The target was a restriction endonuclease type IV Mrr domain-containing protein from unclassified Candidatus Bathyarchaeota, possibly one domain of it.

Target sequence: MTGEGLEERIARVAEKYGWEVKLRKKHGKRIQDLVLTRRGIVLVIQVKDLSSPASPRDVAQTRKDADEYVRYLLEEVLGVMIVPVLVSRGISEKAMRKARSYGVRHYTPEELEELLK

Starting antibody Fv, numbered sequentially along each of its heavy and light chains: VH: DVQLQESGPSLVKPSQTLSLTCSVTGDSIRYRDWSWIRKFPGNRLEYMGFVDFIGKAEYNPSLKSRISITRDTSKNQYYLDLNSVTTEDTATYYCANYSLTYWGQGTLVTVSA VL: DIVLTQSPATLSVTPGNSVSLSCRASQSVSFALHWYQQKSHESPRLLIKYRTELMSGIPSRFSGSGSGTDFTLSINSVETEDFGMYFCQQSYEDIQTFGGGTKLEIK

This is the structural model for those sequences.
């Protein structure tokens, strides 16, 4: 059940502020932890609810999940902003550099909750 | 406030296609996902499927060969087509947003010879 | 395919008494379990989102609990306007499902 408590918090805040929430969204051969949608913005979210910081591998997975989600949406992605998001309480220095390079946004749970407002 | 209203025939003959429209006011349908649900006699609810904000639909597997959900953002409407109906499709049909927080009033459709 | 089983099918209660309605899922739905009320000739009304969150405008006598596969809707001191059908619904999968319902009726 690792990450489930954090996903619940995020889901409730998202619903409160008008985001449509999909849990365990299948796209291709993958299942996404959370997909949040509001007014053409799509957050493709991997949640790491662990004591250890997010790693460069977590960042790579987040980017890969978002790329697969873009393919799932097909030609209908014009006018839609797809944002890959990695949520964790900590992130290693190497992972943060990789996140910047890969275009993955990292937030702590509290930072994400504030962004969703 | 977002309001949803179903419209369409109240009586459909077996083997025909049941076609319903949901008209949405108070917000644009363009950026949300939209659902159809039905309630059978005996009070059983069945989620039929939804059309997403890019126009892609997902359906209850029990209906997949017979159902189509589409939308027209210029009219702010979305639609249900259910093919090859039988008397077992007699139900009250509801439109609703994906989160099921806004519902239409429902429309009773009777399938009868 | 996630099946939600509600019990009892019918619950008779004298106004003023408290009741609990059960919803059991065939597999875990985590926190993604919601409760609706439907009165005769009305559309379903969302009471509780995500197992425990009471929706705005819903009386505080309603509360929800549980997680995973076992969930409960509680109504403290039932009032006459509370009689009707109650449904649980899961959103753990894109194709959502409803329980069979519990009819709450006057004893």
């Amino acid at each position: 059940m690792t990450g489930e408590g954090l996903e619940e918090r995020i889901a409730r805040v998202a619903e409160k502020y008008g985001w449509e929430v999909k849990l365990r969204k299948k796209h291709g051969k993958r299942i996404q932890d959370l997909v949040l949608t509001r007014r053409g913005i799509v957050l493709v979210i991997q949640v790491k609810d662990l004591s250890s910081p997010a790693s460069p591998r977590d960042v790579a997975q987040t980017r890969k999940d978002a790329d697969e989600y873009v393919r799932y949406l097909l030609e209908e992605v014009l006018g839609v902003m797809i944002v890959p998001v990695l949520v964790s309480r900590g992130i290693s220095e190497k992972a943060m550099r990789k996140a910047r390079s890969y275009g993955v946004r990292h937030y702590t749970p509290e930072e994400l909750e504030e962004l969703l407002k | 406030d977002v309001q949803l209203q179903e419209s369409g025939p109240s009586l459909v003959k077996p083997s025909q296609t049941l076609s319903l429209t949901c008209s949405v006011t108070g917000d644009s349908i363009r950026y949300r996902d939209w659902s159809w649900i039905r309630k059978f006699p005996g009070n059983r609810l069945e989620y039929m499927g939804f059309v997403d904000f890019i126009g892609k639909a997902e359906y209850n597997p029990s209906l997949k060969s017979r159902i189509s959900i589409t939308r027209d953002t210029s009219k702010n409407q979305y639609y249900l087509d259910l093919n090859s109906v039988t008397t077992e499709d007699t139900a009250t049909y509801y439109c609703a947003n994906y989160s099921l927080t806004y519902w239409g009033q429902g429309t009773l459709v009777t399938v009868s010879a | 395919d996630i099946v939600l089983t509600q019990s009892p099918a019918t619950l008779s209660v004298t106004p003023g008494n408290s009741v609990s309605l059960s919803c059991r899922a065939s597999q875990s739905v985590s926190f993604a379990l919601h409760w609706y009320q439907q009165k005769s000739h009305e559309s379903p009304r969302l009471l509780i989102k995500y197992r425990t969150e009471l929706m705005s405008g819903i009386p505080s006598r309603f509360s929800g609990s549980g997680s995973g596969t076992d969930f409960t809707l509680s109504i403290n001191s039932v009032e006459t306007e509370d009689f009707g059908m109650y449904f649980c619904q899961q959103s753990y999968e894109d194709i959502q499902t409803f329980g069979g319902g519990t009819k709450l009726e006057i004893k």

All structures and binding outcomes here were predicted from modelled interfaces, not measured.

## Mutant 1

The first mutant combined heavy Tyr31→Arg + Lys56→Met + Ser99→Phe. Heavy Tyr31 had rested against target Arg39 and Gly40, Lys56 had packed against target Tyr72 and hydrogen-bonded to its backbone, and Ser99 had grazed target Glu15 and Glu20. Computed binding went down, and the starting design remained the current lead.

Arg31 found no lasting partner, Met56 only brushed target Tyr72, and Phe99 met target Glu20. Methionine's side chain cannot donate a hydrogen bond, and the new packing probably failed to repay the losses.

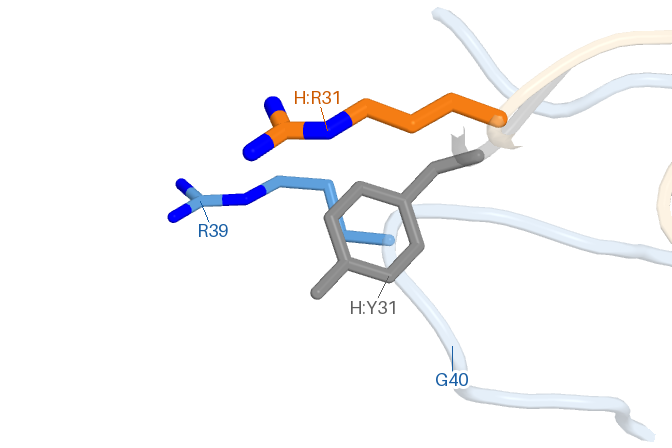
Heavy Tyr31→Arg beside target Arg39 and Gly40, with the old side chain gray, the new one orange and target residues blue. These views use one predicted model apiece and draw its polar contacts as dashes; the text counts only contacts that most of the models share.

## Mutant 2

Next came heavy Asp33→Ser + Tyr98→Glu with light Phe31→Leu + Thr52→Lys. Heavy Asp33 had engaged target Glu20 and Lys22, with Tyr98 lying against that lysine. Light Phe31 had covered target Glu7, Glu8, Ala11 and Leu23, while Thr52 hydrogen-bonded to target Arg12.

The mutant came out far behind in the prediction and could not be placed reliably on the target. Removing two aromatic rings may have cost too much packing.

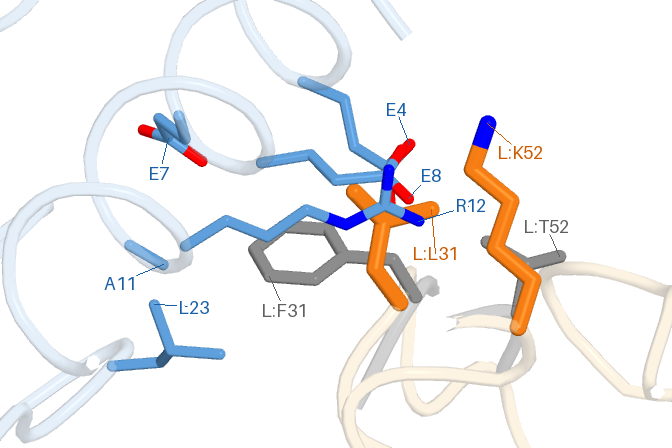
Light Phe31→Leu + Thr52→Lys, overlaid on the lead's pose near target Glu7, Glu8, Ala11, Arg12 and Leu23.

## Mutant 3

Heavy Ser99→Thr accompanied light Ser30→Ala + Ala32→Ser + Thr52→Ala. Of the old residues, only light Thr52 had made a firm contact, its hydrogen bond to target Arg12.

Computed binding went down sharply, and no dependable pose emerged. Alanine cannot keep a side-chain hydrogen bond, but the contacts did not explain so large a drop.

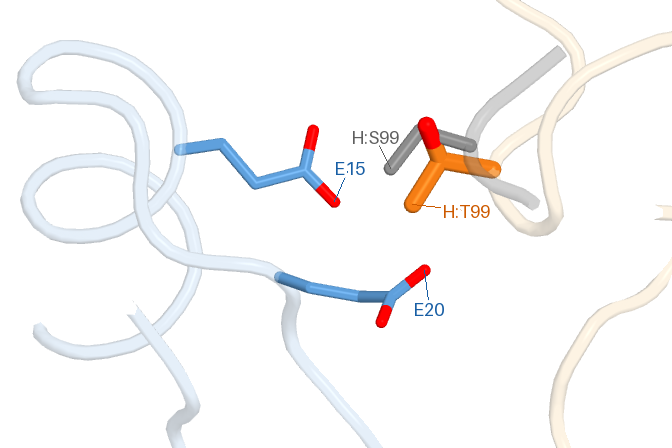
Heavy Ser99→Thr with target Glu15 and Glu20.

## Mutant 4

This mutant carried heavy Glu58→Tyr with light Phe31→Tyr + Tyr50→Leu. Heavy Glu58 had formed a salt bridge with target Lys25 and a hydrogen bond with target Tyr72. Both light rings had lain along the target's first helix, Tyr50 hydrogen-bonding to target Glu15. The mutant was predicted to bind more weakly.

Heavy Tyr58 still bonded to target Tyr72, and light Tyr31 added a hydrogen bond to target Glu7. Light Leu50 kept its packing but lacked the hydroxyl for target Glu15. That loss, the missing salt bridge and the release of target Arg24 by light Tyr92 plausibly outweighed the gains.

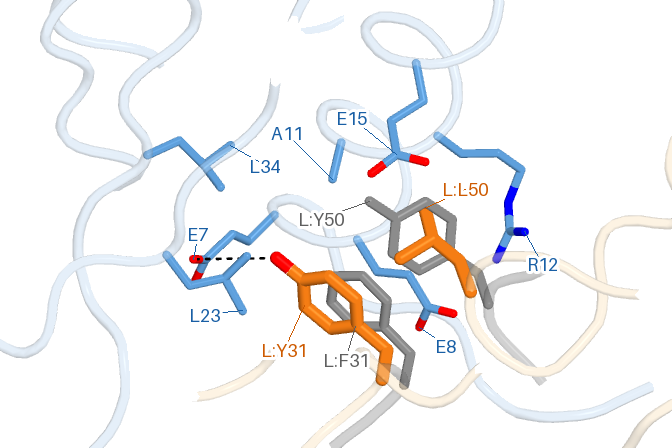
Light Phe31→Tyr + Tyr50→Leu beside target Glu7, Glu8, Ala11, Arg12 and Glu15.

## Mutant 5

The edits were heavy Asp33→Ser + light Tyr92→Gln. Asp33 had formed a salt bridge with target Lys22, but its charge sat close to target Glu20, its partner in a backbone hydrogen bond. Tyr92 had packed against and hydrogen-bonded to target Arg24. The pair came out ahead in the prediction and became the current lead.

Ser33 kept the backbone bond and hydrogen-bonded to both target Glu20 and Lys22, while Gln92 retained only the packing. Light Lys49 gained a salt bridge to target Glu15. A neutral hydroxyl can serve an acid and a base alike, so relief of repulsion was a likely contributor, although neither edit was tested alone.

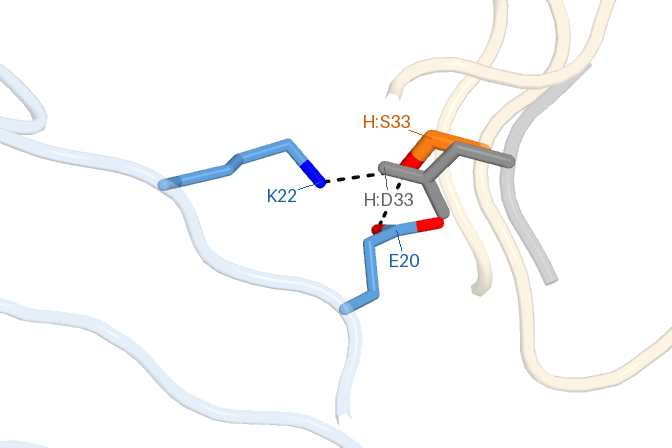
Heavy Asp33→Ser with target Glu20 and Lys22.

## Mutant 6

Heavy Ser33→Val + Glu58→Arg replaced the hydroxyl bonded to target Glu20 and Lys22 and the acid paired with target Lys25. The mutant was predicted to bind far more weakly.

Its placement was uncertain. Valine offers no side-chain hydrogen bonds, and arginine may have been repelled by the target's lysines.

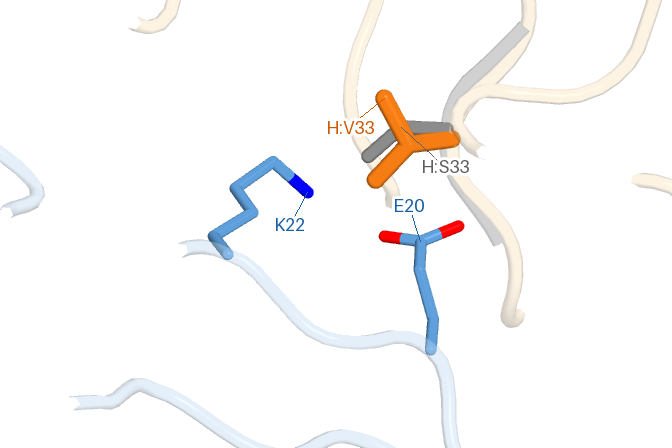
Heavy Ser33→Val, overlaid on the lead's pose beside target Glu20 and Lys22.

## Mutant 7

Heavy Ser99→Arg joined light Tyr50→Phe + Thr52→Ala + Asp94→Thr. Ser99 had only skimmed target Glu15, whereas the light residues had made polar links to target Glu15, Arg12 and Lys25, respectively.

Computed binding went down steeply, leaving no trustworthy pose. Each light edit removed a group used in those links, and the losses probably added up.

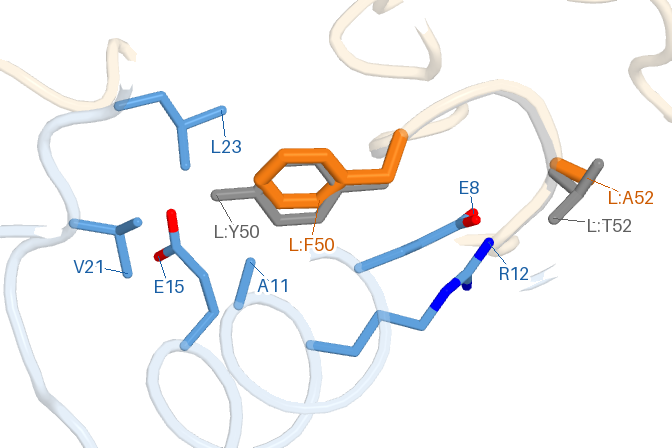
Light Tyr50→Phe + Thr52→Ala, laid onto the lead's pose near target Ala11, Arg12 and Glu15.

## Mutant 8

Here heavy Tyr31→His + Ser33→Lys came with light Tyr50→Phe + Ser91→Gly. The heavy residues had contacted target Arg39, Gly40, Glu20 and Lys22. Light Tyr50 had bonded to target Glu15, and Ser91 had grazed target Leu23.

This combination finished far behind in the prediction, with no settled binding mode. A lysine beside target Lys22 and the missing hydroxyl at light 50 were both plausible causes.

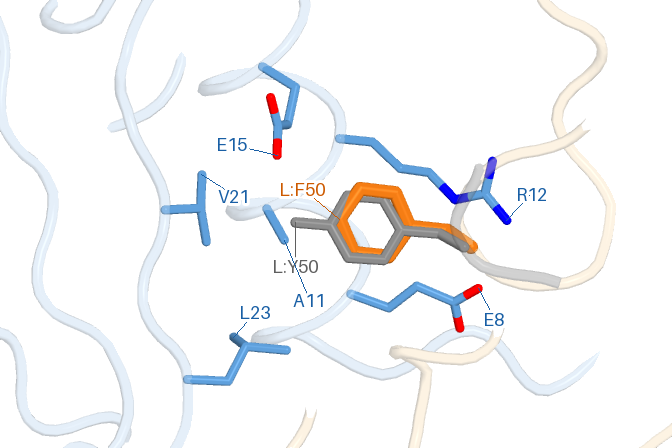
Light Tyr50→Phe, superimposed on the lead's pose with target Ala11, Arg12 and Glu15.

## Mutant 9

The edits were heavy Ile29→Val + Ser33→Glu + Ile54→Thr with light Glu93→Arg. Ser33 had bonded to target Glu20 and Lys22, and Ile54 had leaned on target Leu73 and Glu76; the others had made little or no contact. Computed binding went down.

Glu33 formed a salt bridge with target Lys22 but lost the bonds to target Glu20. Thr54 met target Val77, while Val29 and Arg93 had no steady partners. Returning an acid to the neighbourhood of target Glu20 may have cost more than the bridge supplied.

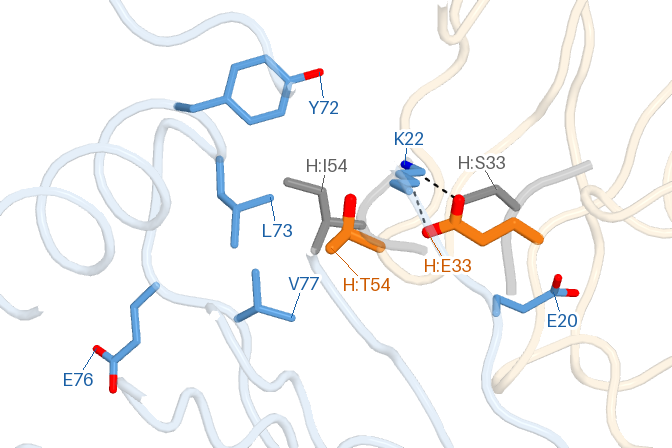
Heavy Ser33→Glu + Ile54→Thr with target Glu20, Lys22, Leu73, Glu76 and Val77.

## Mutant 10

Heavy Phe53→Ser + Ile54→Thr + Tyr98→Phe was combined with light Thr52→Gln. Phe53 had covered target Val42, Leu73 and Val80, and Ile54 had touched target Leu73 and Glu76. Tyr98 had lain on target Glu20 and Lys22, and Thr52 had bonded to target Arg12. The mutant was predicted to bind more tightly, and all four edits passed into the current lead.

Ser53 merely brushed target Thr37, Thr54 stayed against target Glu76, and Phe98 preserved the ring's packing. Light Gln52 reached target Met1 and hydrogen-bonded to the backbone of target Thr2. Its longer reach may have helped, but the contacts did not explain why shedding so much hydrophobic packing was tolerated.

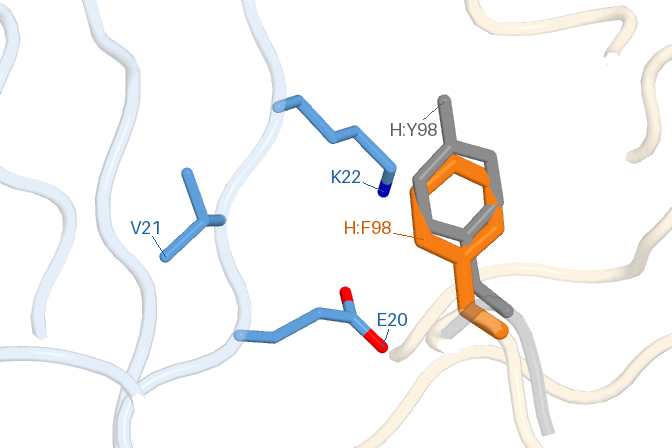
Heavy Tyr98→Phe beside target Glu20, Val21 and Lys22.

## Mutant 11

Heavy Arg32→Asn + light Asp94→Gln neutralized two charges. Arg32 had skimmed target Gly18 and Glu20, and Asp94 had rested against target Lys22. The pair came out behind in the prediction.

Asn32 still grazed target Glu20 and Gln94 still met target Lys22, so the contacts offered little explanation. Longer-range attraction to those oppositely charged residues may have been lost.

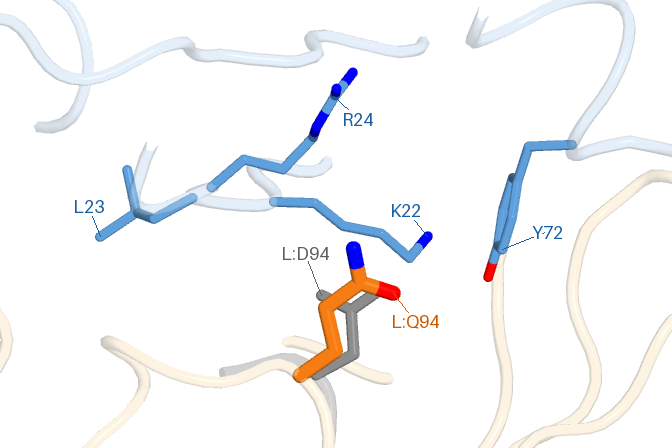
Light Asp94→Gln with target Lys22, Leu23, Arg24 and Tyr72.

## Mutant 12

This mutant carried heavy Tyr31→Gln with light Tyr50→Glu + Glu53→Gln. Tyr31 had touched target Arg39, Tyr50 had covered target Ala11, Arg12 and Glu15, and Glu53 had leaned on target Arg12. Computed binding went down by a wide margin.

The antibody adopted a different pose. Light Glu50 paired with target Arg24, light Gln53 moved to target Glu20 and Val21, and heavy Gln31 had no stable contact. An acid in place of a ring probably fitted poorly beside target Glu15.

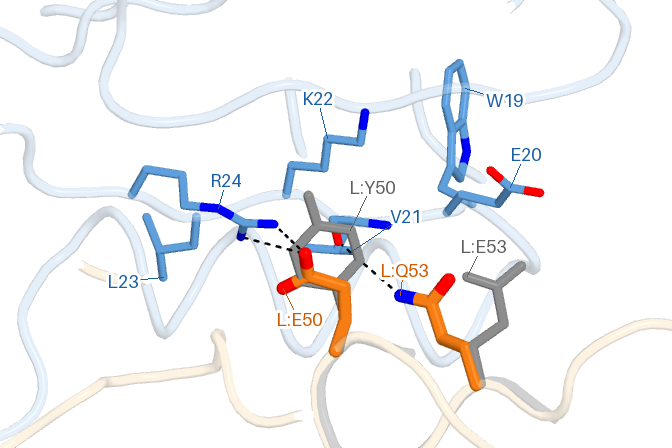
Light Tyr50→Glu + Glu53→Gln near target Glu20, Val21, Lys22 and Arg24, with the old binder laid onto the mutant's pose.

## Mutant 13

Heavy Phe50→Leu + Ala57→Thr accompanied light Gln96→Arg. Only Phe50 had steadily touched the target, at Lys22. Computed binding went up, making this mutant the current lead.

None of the new side chains held a target contact. However, heavy Glu58 gained a salt bridge to target Lys22, which lost its bond to heavy Ser33, and heavy Phe98 extended onto target Val21. Removing the ring may have let the lysine reach the acid, though the accompanying edits could also have contributed.

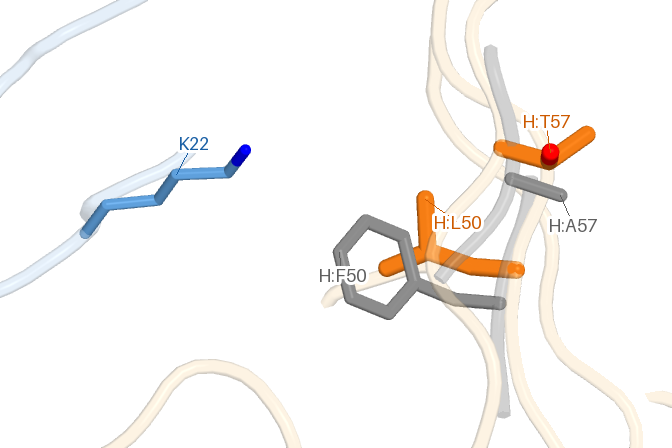
Heavy Phe50→Leu + Ala57→Thr with target Lys22.

## Mutant 14

Heavy Ser33→Leu + Thr54→Leu replaced small polar residues that had contacted target Glu20 and Glu76, respectively. The mutant was predicted to bind more weakly.

Leu33 kept the backbone bond but traded its side-chain hydrogen bond for packing, and Leu54 additionally reached target Val80. Salt bridges formed elsewhere, yet heavy Phe98 lost touch with target Glu20 and Val21. Setting hydrocarbon against acidic groups may have offset the added contacts.

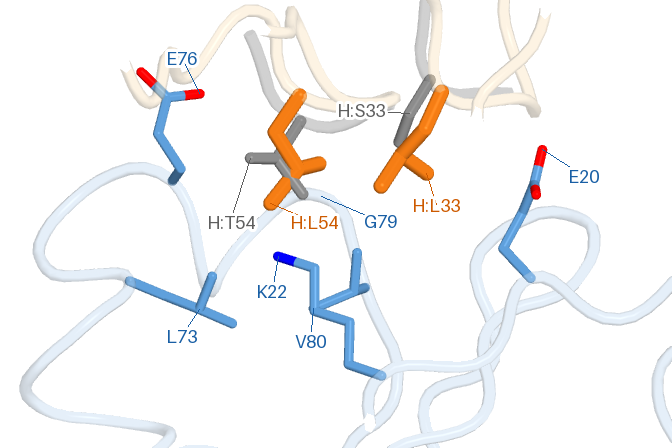
Heavy Ser33→Leu + Thr54→Leu beside target Glu20, Lys22, Glu76 and Val80.

## Mutant 15

The edits were heavy Ser33→Gln + Leu50→Phe. Ser33 had hydrogen-bonded to target Glu20, while Leu50 had no regular partner. The mutant came out about level in the prediction, and the current lead stayed.

Gln33 kept the backbone bond and packed against target Glu20. The restored ring met target Lys22 again, and that lysine's bridge to heavy Glu58 disappeared, suggesting that ring and acid competed for it.

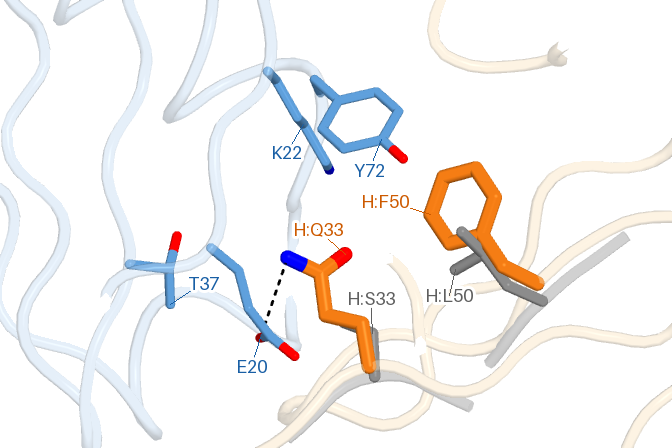
Heavy Ser33→Gln + Leu50→Phe with target Glu20, Lys22, Thr37 and Tyr72.

## Mutant 16

Heavy Arg32→Tyr + Phe98→Arg joined light Phe31→Glu + Gln92→Leu. Arg32 had made only glancing contacts, while Phe98 had covered target Glu20 through Lys22. Light Phe31 had lain on a patch including target Glu7 and Glu8, and Gln92 had hydrogen-bonded to target Gln32.

The mutant came out far behind in the prediction and lacked a reliable pose. Each ring had given way to a charge near like charges on the target, probably adding repulsion to lost packing.

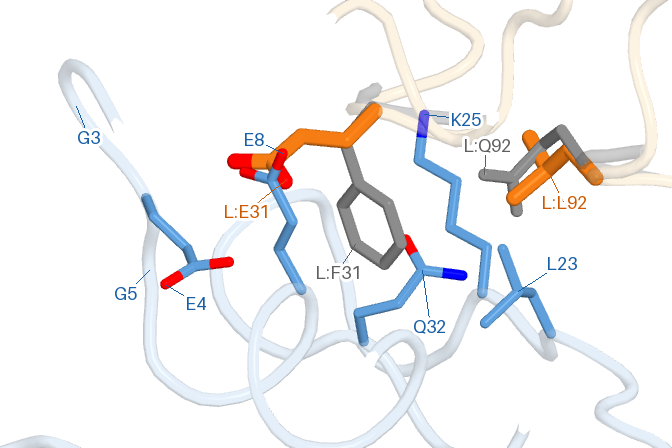
Light Phe31→Glu + Gln92→Leu, overlaid on the lead's pose near target Glu4, Glu8, Leu23, Lys25 and Gln32.

## Mutant 17

Heavy Arg32→His + Glu58→Leu came with light Phe31→Tyr + Tyr50→Glu. Arg32 had brushed target Gly18 and Glu20, Glu58 had bonded to target Lys22 and Tyr72, and the light rings had covered the target's first helix.

The mutant was predicted to bind much more weakly, and its position remained unresolved. Likely causes included the removed salt bridge and, again, an acid facing target Glu15.

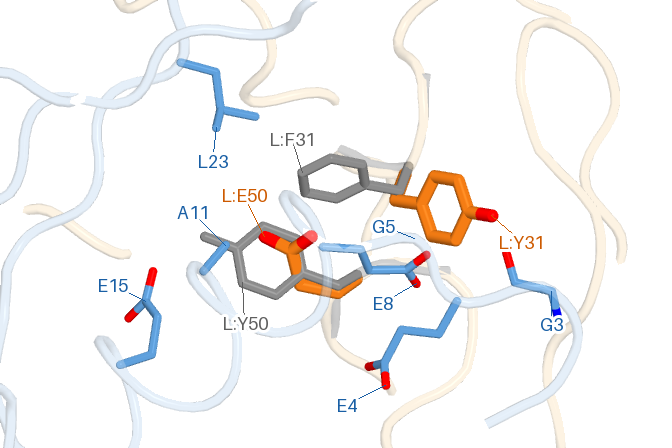
Light Phe31→Tyr + Tyr50→Glu, laid onto the lead's pose beside target Glu8, Ala11, Glu15 and Leu23.

## The resulting design

Mutant 13 was the overall best, with a confidently modelled interface and computed binding far above the start. It carried heavy Asp33→Ser + Phe50→Leu + Phe53→Ser + Ile54→Thr + Ala57→Thr + Tyr98→Phe and light Thr52→Gln + Tyr92→Gln + Gln96→Arg.

Final sequence: VH: DVQLQESGPSLVKPSQTLSLTCSVTGDSIRYRSWSWIRKFPGNRLEYMGLVDSTGKTEYNPSLKSRISITRDTSKNQYYLDLNSVTTEDTATYYCANFSLTYWGQGTLVTVSA VL: DIVLTQSPATLSVTPGNSVSLSCRASQSVSFALHWYQQKSHESPRLLIKYRQELMSGIPSRFSGSGSGTDFTLSINSVETEDFGMYFCQQSQEDIRTFGGGTKLEIK

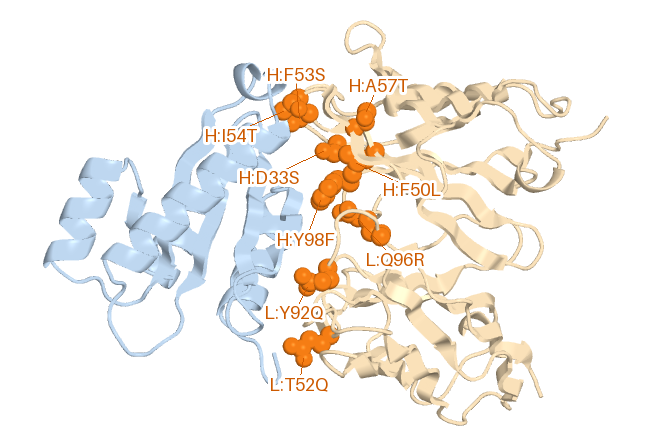
The final complex, with the target pale blue, the binder pale orange and side chains that differ from the start as orange spheres.

## What the predictions favored

Because edits always came in groups, preferences at single positions were inferences. Along the target's first helix, the predictions favored aromatic rings: light Phe31 over target Glu7, Glu8, Ala11 and nearby Leu23, and light Tyr50 with its hydroxyl at target Glu15. Around them, light Lys49 and Arg51 countered target Glu15 and Glu8, while light Gln52 reached the target's N-terminus.

Along target Glu20 to Lys22, they favored a neutral polar residue at heavy 33, a ring at heavy 98 and an acid at heavy 58, with light Asp94 nearby. Heavy Lys56 held target Tyr72, and heavy Tyr31 covered target Arg39. Heavy 53 and 54 could be small and polar.

The changes to avoid were placing like charges beside target Glu8, Glu15, Glu20 or Lys22, removing the light-chain rings at 31 and 50, and replacing the polar groups at heavy 33 and 58 with hydrocarbon.